The target is an isochorismatase-like domain-containing protein from Secundilactobacillus paracollinoides.

Target sequence: MPYQSTPWQLVAKLHVSSTDHRVRKTHADSFYKTDLAAILDELTISDIEICGAEVPFCVDATIKAGFDHGYRIWMVPGAVSMVAKAQPLIPEGTLLTHYARIWRDRFLTYVDE

Starting minibinder sequence: QPFFRYLTEEEVEEMEELVEEIIEEAGEENFIWVEFDQPRPFDDDDGPVVFFHLIRAFPASMSDEEKEESLSLMRRIVEAMARRQ

Predicted structure:
Amino acid sequence: MPYQSTPWQLVAKLHVSSTDHRVRKTHADSFYKTDLAAILDELTISDIEICGAEVPFCVDATIKAGFDHGYRIWMVPGAVSMVAKAQPLIPEGTLLTHYARIWRDRFLTYVDE
Amino acid sequence: QPFFRYLTEEEVEEMEELVEEIIEEAGEENFIWVEFDQPRPFDDDDGPVVFFHLIRAFPASMSDEEKEESLSLMRRIVEAMARRQ
């Protein structure tokens, strides 16, 4: 089930839209060795709104790379997640709050709220 | 809550319909789906994992007022999918 049919079908459906784009990455940073920056430049983008997973890995890396590329970054509170661990060193809620404090007004603006 | 958990085929179809509706309502859409080139094998052993970013991109020609009015679209997607869980 988790297999290519689910996300691939969604991406294929969105791709038929004249404005939709799809990017495949191999590293946490969505910009690293991908077409993302080229796509955003072609569309003359100034701002991006990001959601996804996982907070300490792909989300954090992409936010900071996007900031360094010069984009204004926006985020809906709660639009990010991470995989739960059975016995975490830091509780998930604490970790999510920790990253939110790092990001807020330094790397991104939350859609308020 | 957020839809960043593993999605069933039915949930994907529902998300496709929702995203299409929101795209039509907004008029012009710059959504970028970012995913790993190779799917990770998070089978029953690890449970469902969400491995994607949905990025909404705003042209520089869009005024600050227009950007603020449309910034809630992602919230609508996230909340609608959470309700279907």

All structures here, and all verdicts on whether a substitution strengthens, weakens or preserves binding, are computed rather than measured.

What happens when Ile32, in the binder's first strand, is changed to Asp?

Result: The variant is predicted to bind far worse than the starting design, which remains the reference, the best design so far. Ile32 rests against target His21, Val23, Leu36 and Leu40, whereas with Asp the binder cannot be placed reliably. This largely hydrophobic patch is probably a poor home for a charge.

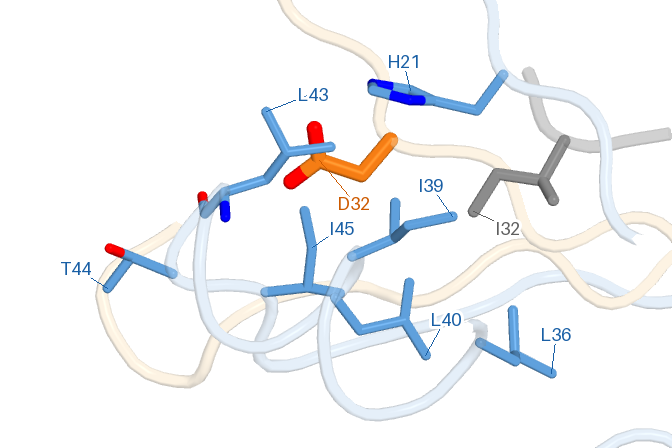
Ile32 to Asp, with the old side chain in gray, the new one in orange and target residues, including His21, Leu36 and Leu40, in blue. These views use one predicted model apiece and draw its polar contacts as dashes; the text goes by what most predictions agree on, which may be fewer bonds.

What does Glu13 to Asp do in the binder's first helix?

Result: Predicted affinity increases, and this variant becomes the reference. Neither side chain holds a steady contact with the target, but binder Glu16 gains a salt bridge to target Arg22. The shorter acid may help indirectly, by letting that nearby pair form.

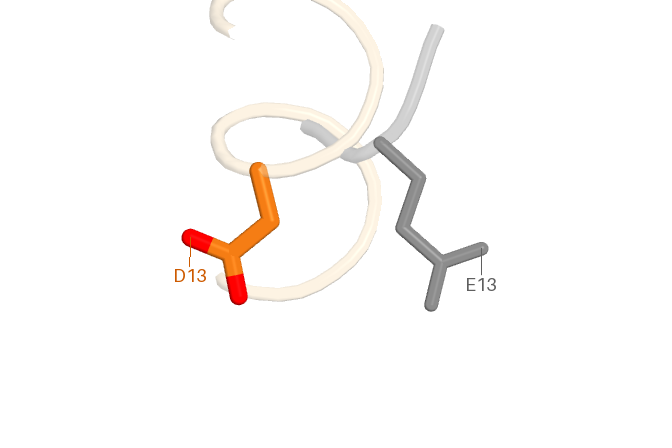
Glu13 to Asp, with no target residue close enough to draw.

How does the binder fare with Ile32 to Asn in its first strand?

Result: It ranks far lower than the reference. Asn32 touches only target Leu43, giving up the patch around Val23 and Leu36. The binder shifts, and its Trp33 loses a backbone hydrogen bond to target Val23. Since neutral Asn and charged Asp are both costly, the likely common cause is the loss of hydrophobic packing.

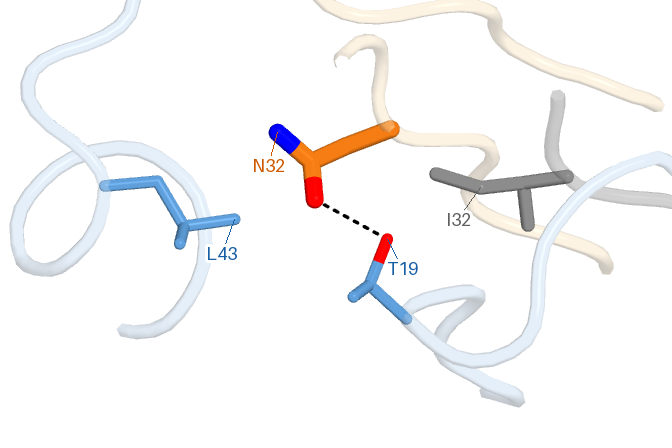
Ile32 to Asn, shown with target Thr19 and Leu43.

What if Glu35 to Leu, in the binder's first strand, is combined with Phe58 to Met in its second?

Result: The pair is predicted to bind better, and both substitutions enter the reference. Leu35 gives up salt bridges to target Arg22 and Arg24 but still lies against Arg24 and keeps its backbone bonds to Val23 and Lys25. Binder Glu9 and Asp37 now pair with Arg24, so leucine may cover the arginine's carbon chain while other acids meet its charge. Met58 retains backbone bonds to target Ser46 and Asp47 and contact with Asp47 and Ile48, though here it misses Glu49. Neither substitution can be credited alone.

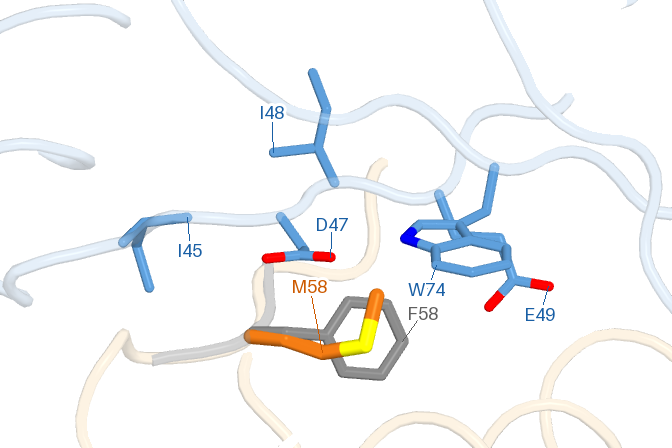
Phe58 to Met, shown with target Ile45, Asp47, Ile48, Glu49 and Trp74.

What is the effect of Phe31 to Asp in the binder's first strand?

Result: Predicted affinity is far lower, so Phe31 stays. It only grazes target His21, and Asp31 has no steady partner, so direct contacts explain little. However, binder Asn30, Ile32 and Ile55 lose their contacts with target Leu43, Val23 and Leu36, respectively. Perhaps the ring supports the binder's own structure and holds the strands in place.

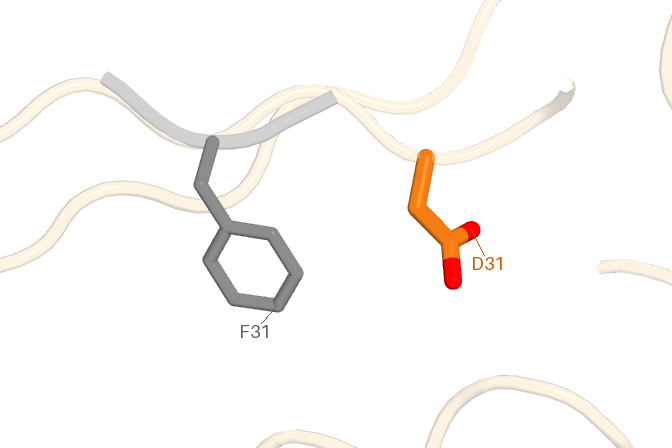
Phe31 to Asp, with no target residue within drawing range.

How does Leu54 to Arg play out in the binder's second strand?

Result: By the model, this variant is far less likely to bind, and it is set aside. Leu54 both lies against target Cys51 and bonds to its backbone. Arg keeps the backbone bond, but its side chain reaches to target Leu14. The pose moves, and binder Glu9 and Glu16 lose their salt bridges to target Arg24 and Arg22. The long, charged side chain seems to favor a different seating.

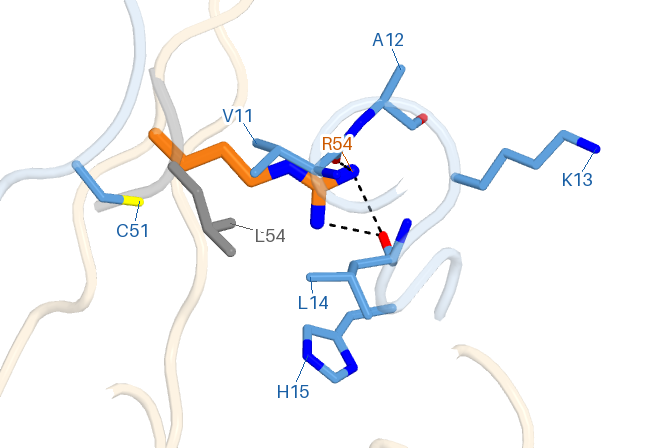
Leu54 to Arg, shown with target Cys51 and the stretch from Val11 to His15.

And what about Leu54 to His at the same binder position?

Result: It ranks far lower, leaving the reference unchanged. His54 preserves both kinds of contact with target Cys51, yet the binder again shifts and loses the same salt bridges. Touching Cys51 is evidently not enough, and leucine's shape and nonpolar character may be what seat the binder.

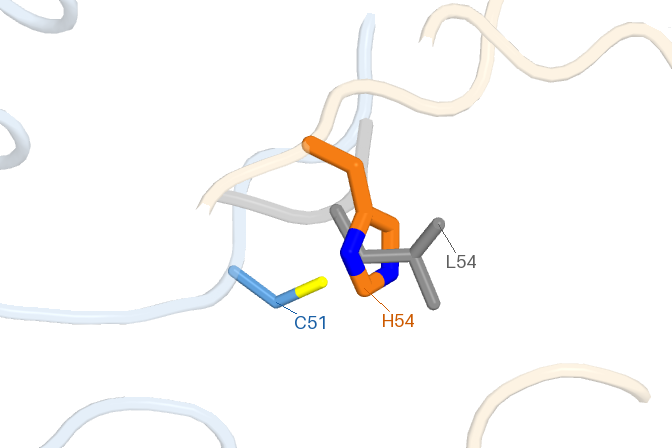
Leu54 to His, shown with target Cys51.

What follows from Val34 to Asp together with Leu54 to Tyr, one in each of these binder strands?

Result: Predicted affinity decreases sharply, and neither is kept. Asp34 stays against target Lys25 and adds a hydrogen bond to Ser30, but loses valine's contact with Val23, as does binder Ile32. Tyr54 retains the contacts with target Cys51. Poorer packing around Val23 and a bulky ring at binder position 54 are both plausible causes, and this variant cannot separate them.

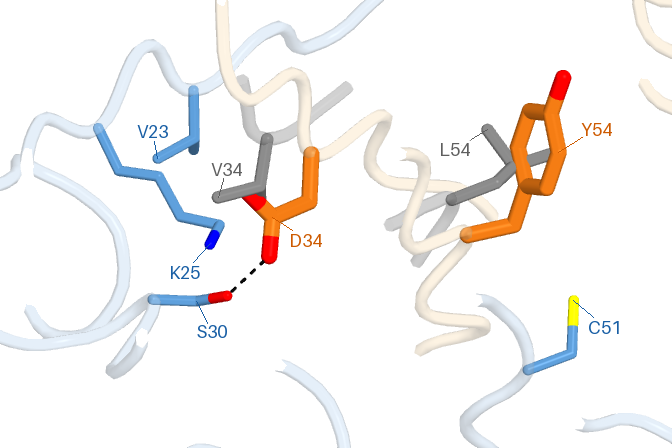
Val34 to Asp and Leu54 to Tyr, shown with target Val23, Lys25, Ser30 and Cys51.

Where does Arg56 to Asn, in the second strand, leave the binder?

Result: Predicted affinity is higher, making this the new reference. The backbone bond to target Glu49 persists, while the side chain trades a salt bridge with that residue for a hydrogen bond. Binder Leu71 gains contact with Glu49, and binder His53 with target Thr62. A compact polar residue may let its neighbors settle closer while still satisfying the acid.

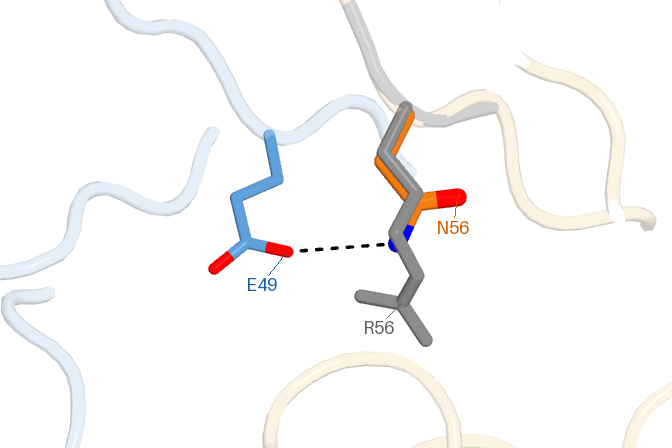
Arg56 to Asn, shown with target Glu49.

What comes of Ala60 to Leu, in the loop after the binder's second strand?

Result: The variant ranks about the same, and the reference keeps Ala60. Leu maintains the backbone bond to target Thr44 and adds contact with Ser46, while binder Asn30 loses touch with target Leu43. Extra hydrophobic bulk probably earns little against a small polar residue.

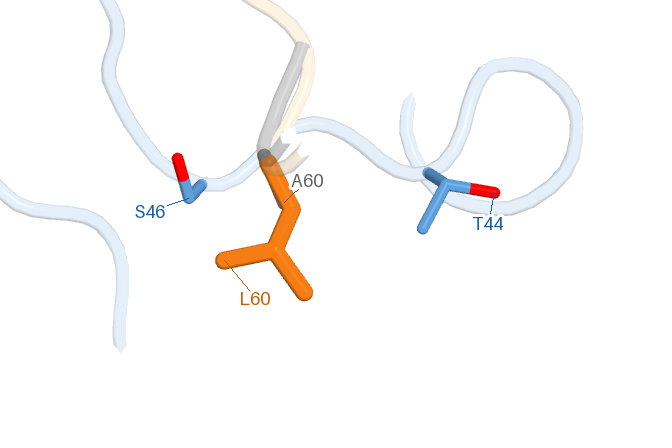
Ala60 to Leu, shown with target Thr44 and Ser46.

How does Ala60 to Val compare in that loop?

Result: Predicted affinity is essentially unchanged, and Val is not adopted. It touches both target Thr44 and Ser46 and makes the same backbone bond. With three side chains performing alike, the backbone appears to be this position's main contribution.

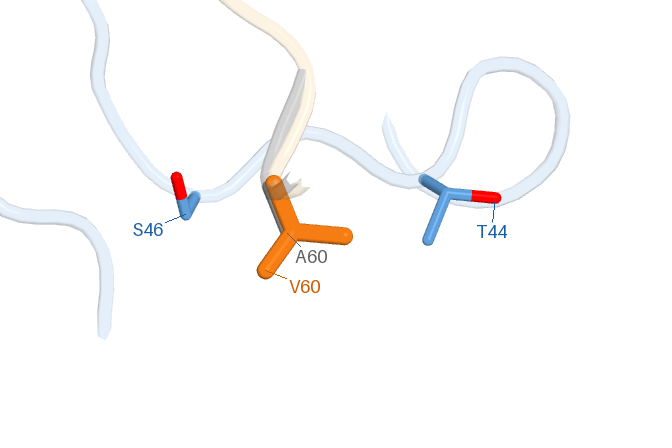
Ala60 to Val, shown with target Thr44 and Ser46.

What happens with Phe36 to Lys in the binder's first strand plus Ala57 to Ile in its second?

Result: This variant is predicted to bind about as well as the reference, which stands. Lys36 keeps the ring's contacts with target Lys25, Thr26 and His27 but loses Cys58. Ile57 reaches target Leu40 and Ile48 in addition to alanine's partner, Ile45. A loss at one site may offset a gain at the other, or both may be neutral.

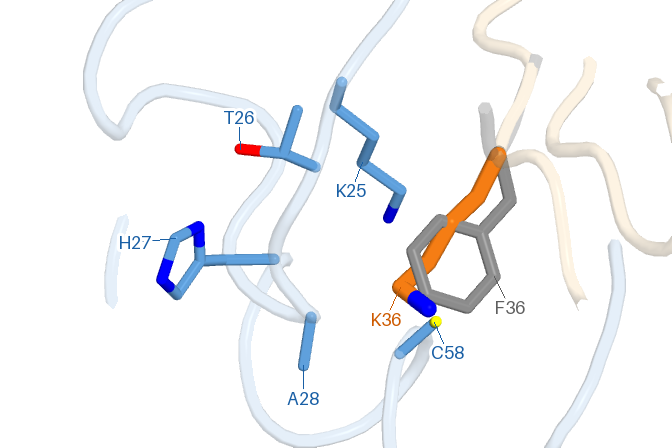
Phe36 to Lys, shown with target Lys25, Thr26, His27, Ala28 and Cys58.

What does reversing a charge, Glu20 to Lys, do in the binder's first helix?

Result: The ranking is about level, and Glu20 stays. Glu only brushes target Ser18, and Lys makes no lasting contact. The position is probably too peripheral for its charge to matter much.

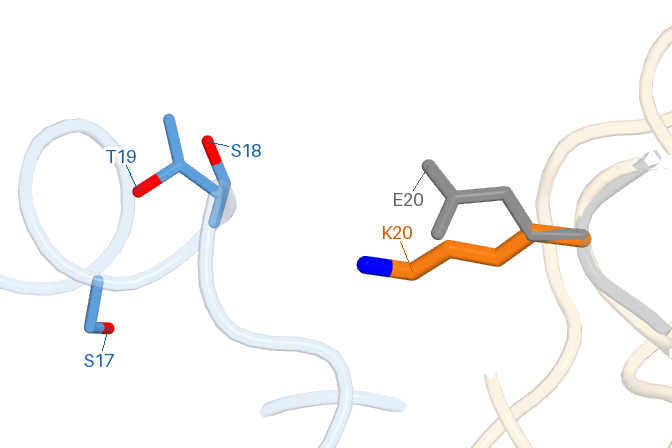
Glu20 to Lys, shown with target Ser17, Ser18 and Thr19.

How does the binder respond to Leu71 to Arg in its second helix?

Result: By the model it is about equally likely to bind, so the reference is retained. Arg lies against target Glu49, Trp74 and Val111 just as Leu does, and binder Lys67 gains a hydrogen bond to target Ser46. Arginine's carbon chain can apparently stand in for leucine on this mixed surface.

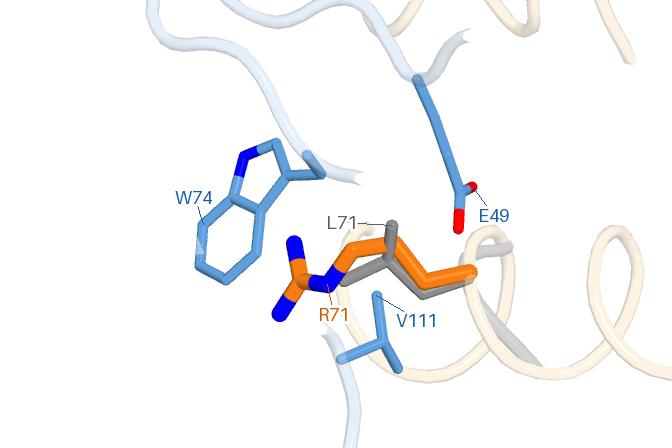
Leu71 to Arg, shown with target Glu49, Trp74 and Val111.

What if Phe3 to Val, in the binder's opening loop, accompanies Glu20 to Pro in its first helix?

Result: The variant is predicted to bind worse and is dropped. Phe3's faint contacts with target Ala79 and Ser81 disappear, as does Glu20's with Ser18. Binder His53 and Val78 also part from target Thr62 and Cys51. Because Lys is tolerated at position 20, proline's tendency to disrupt helices is a likelier cause than the lost charge, although removing the Phe3 ring could also be responsible.

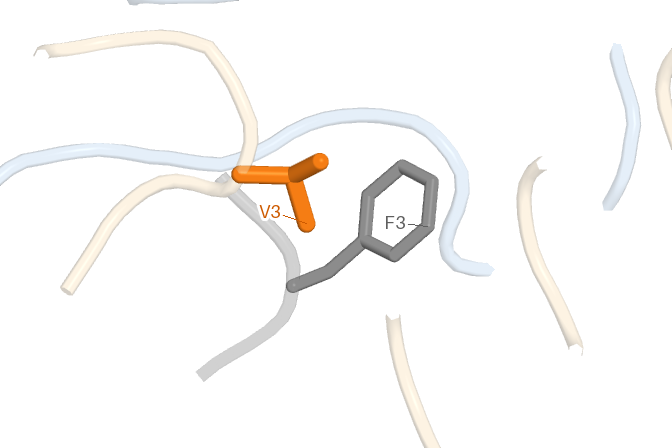
Phe3 to Val, with no target residue near enough to show.

What is the effect of Phe51 to Tyr, in the loop before the binder's second strand?

Result: Predicted affinity holds about steady, and Phe51 stays. The ring's contact moves from target Ala53 to Glu54, and binder Gln1 loses contact with target Ser81. The added hydroxyl seems to be accommodated without any net benefit.

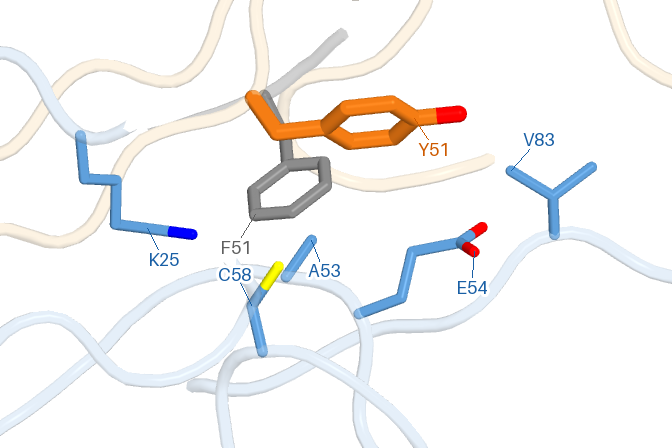
Phe51 to Tyr, shown with target Lys25, Ala53, Glu54, Cys58 and Val83.

The best design overall carries Glu13 to Asp, Glu35 to Leu, Arg56 to Asn and Phe58 to Met. It ranks far higher than the start, and its interface is predicted with confidence.

Final sequence: QPFFRYLTEEEVDEMEELVEEIIEEAGEENFIWVLFDQPRPFDDDDGPVVFFHLINAMPASMSDEEKEESLSLMRRIVEAMARRQ

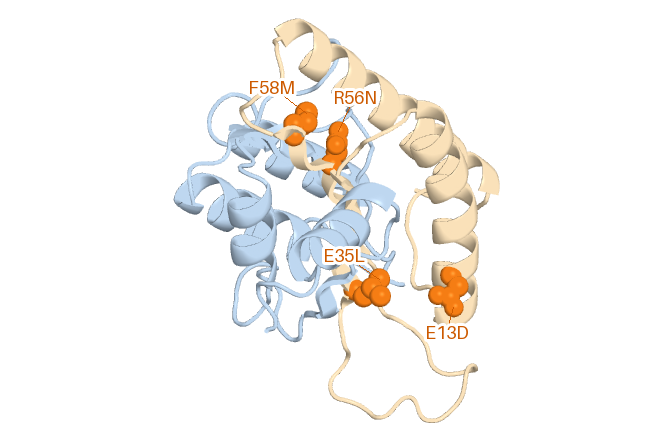
The whole final complex, with the target in pale blue, the binder in pale orange and the side chains that differ from the start as orange spheres.

Against this target, the predictions favor a binder with two strands that pair with the target's backbone. Binder positions 33, 35 and 37 bond along target His21, Val23 and Lys25, while the even positions from 52 to 60 follow the target from Ala53 back to Thr44.

The clearest side-chain preferences are hydrophobic: Ile32 at the patch around target Leu36, Leu54 beside target Cys51, and Phe31, despite its slight direct contact. Binder Val34 is also worth keeping, though it is never tested alone. Target Arg22 and Arg24 are met in the final model by the binder's helical acids Glu9, Asp13 and Glu16, with Leu35 lying against both arginines. Opposite target Glu49, the predictions prefer a small hydrogen-bonding Asn56 to Arg. Binder Leu35 and Met58 are supported only as a pair.

Binder positions 20, 51, 60 and 71 accept the single substitutions tried without predicted gain, so an added contact is not in itself an improvement. The predictions argue against small polar or acidic residues at 32, Asp at 31, charged or polar ring side chains at 54 and, more tentatively, proline in the first helix.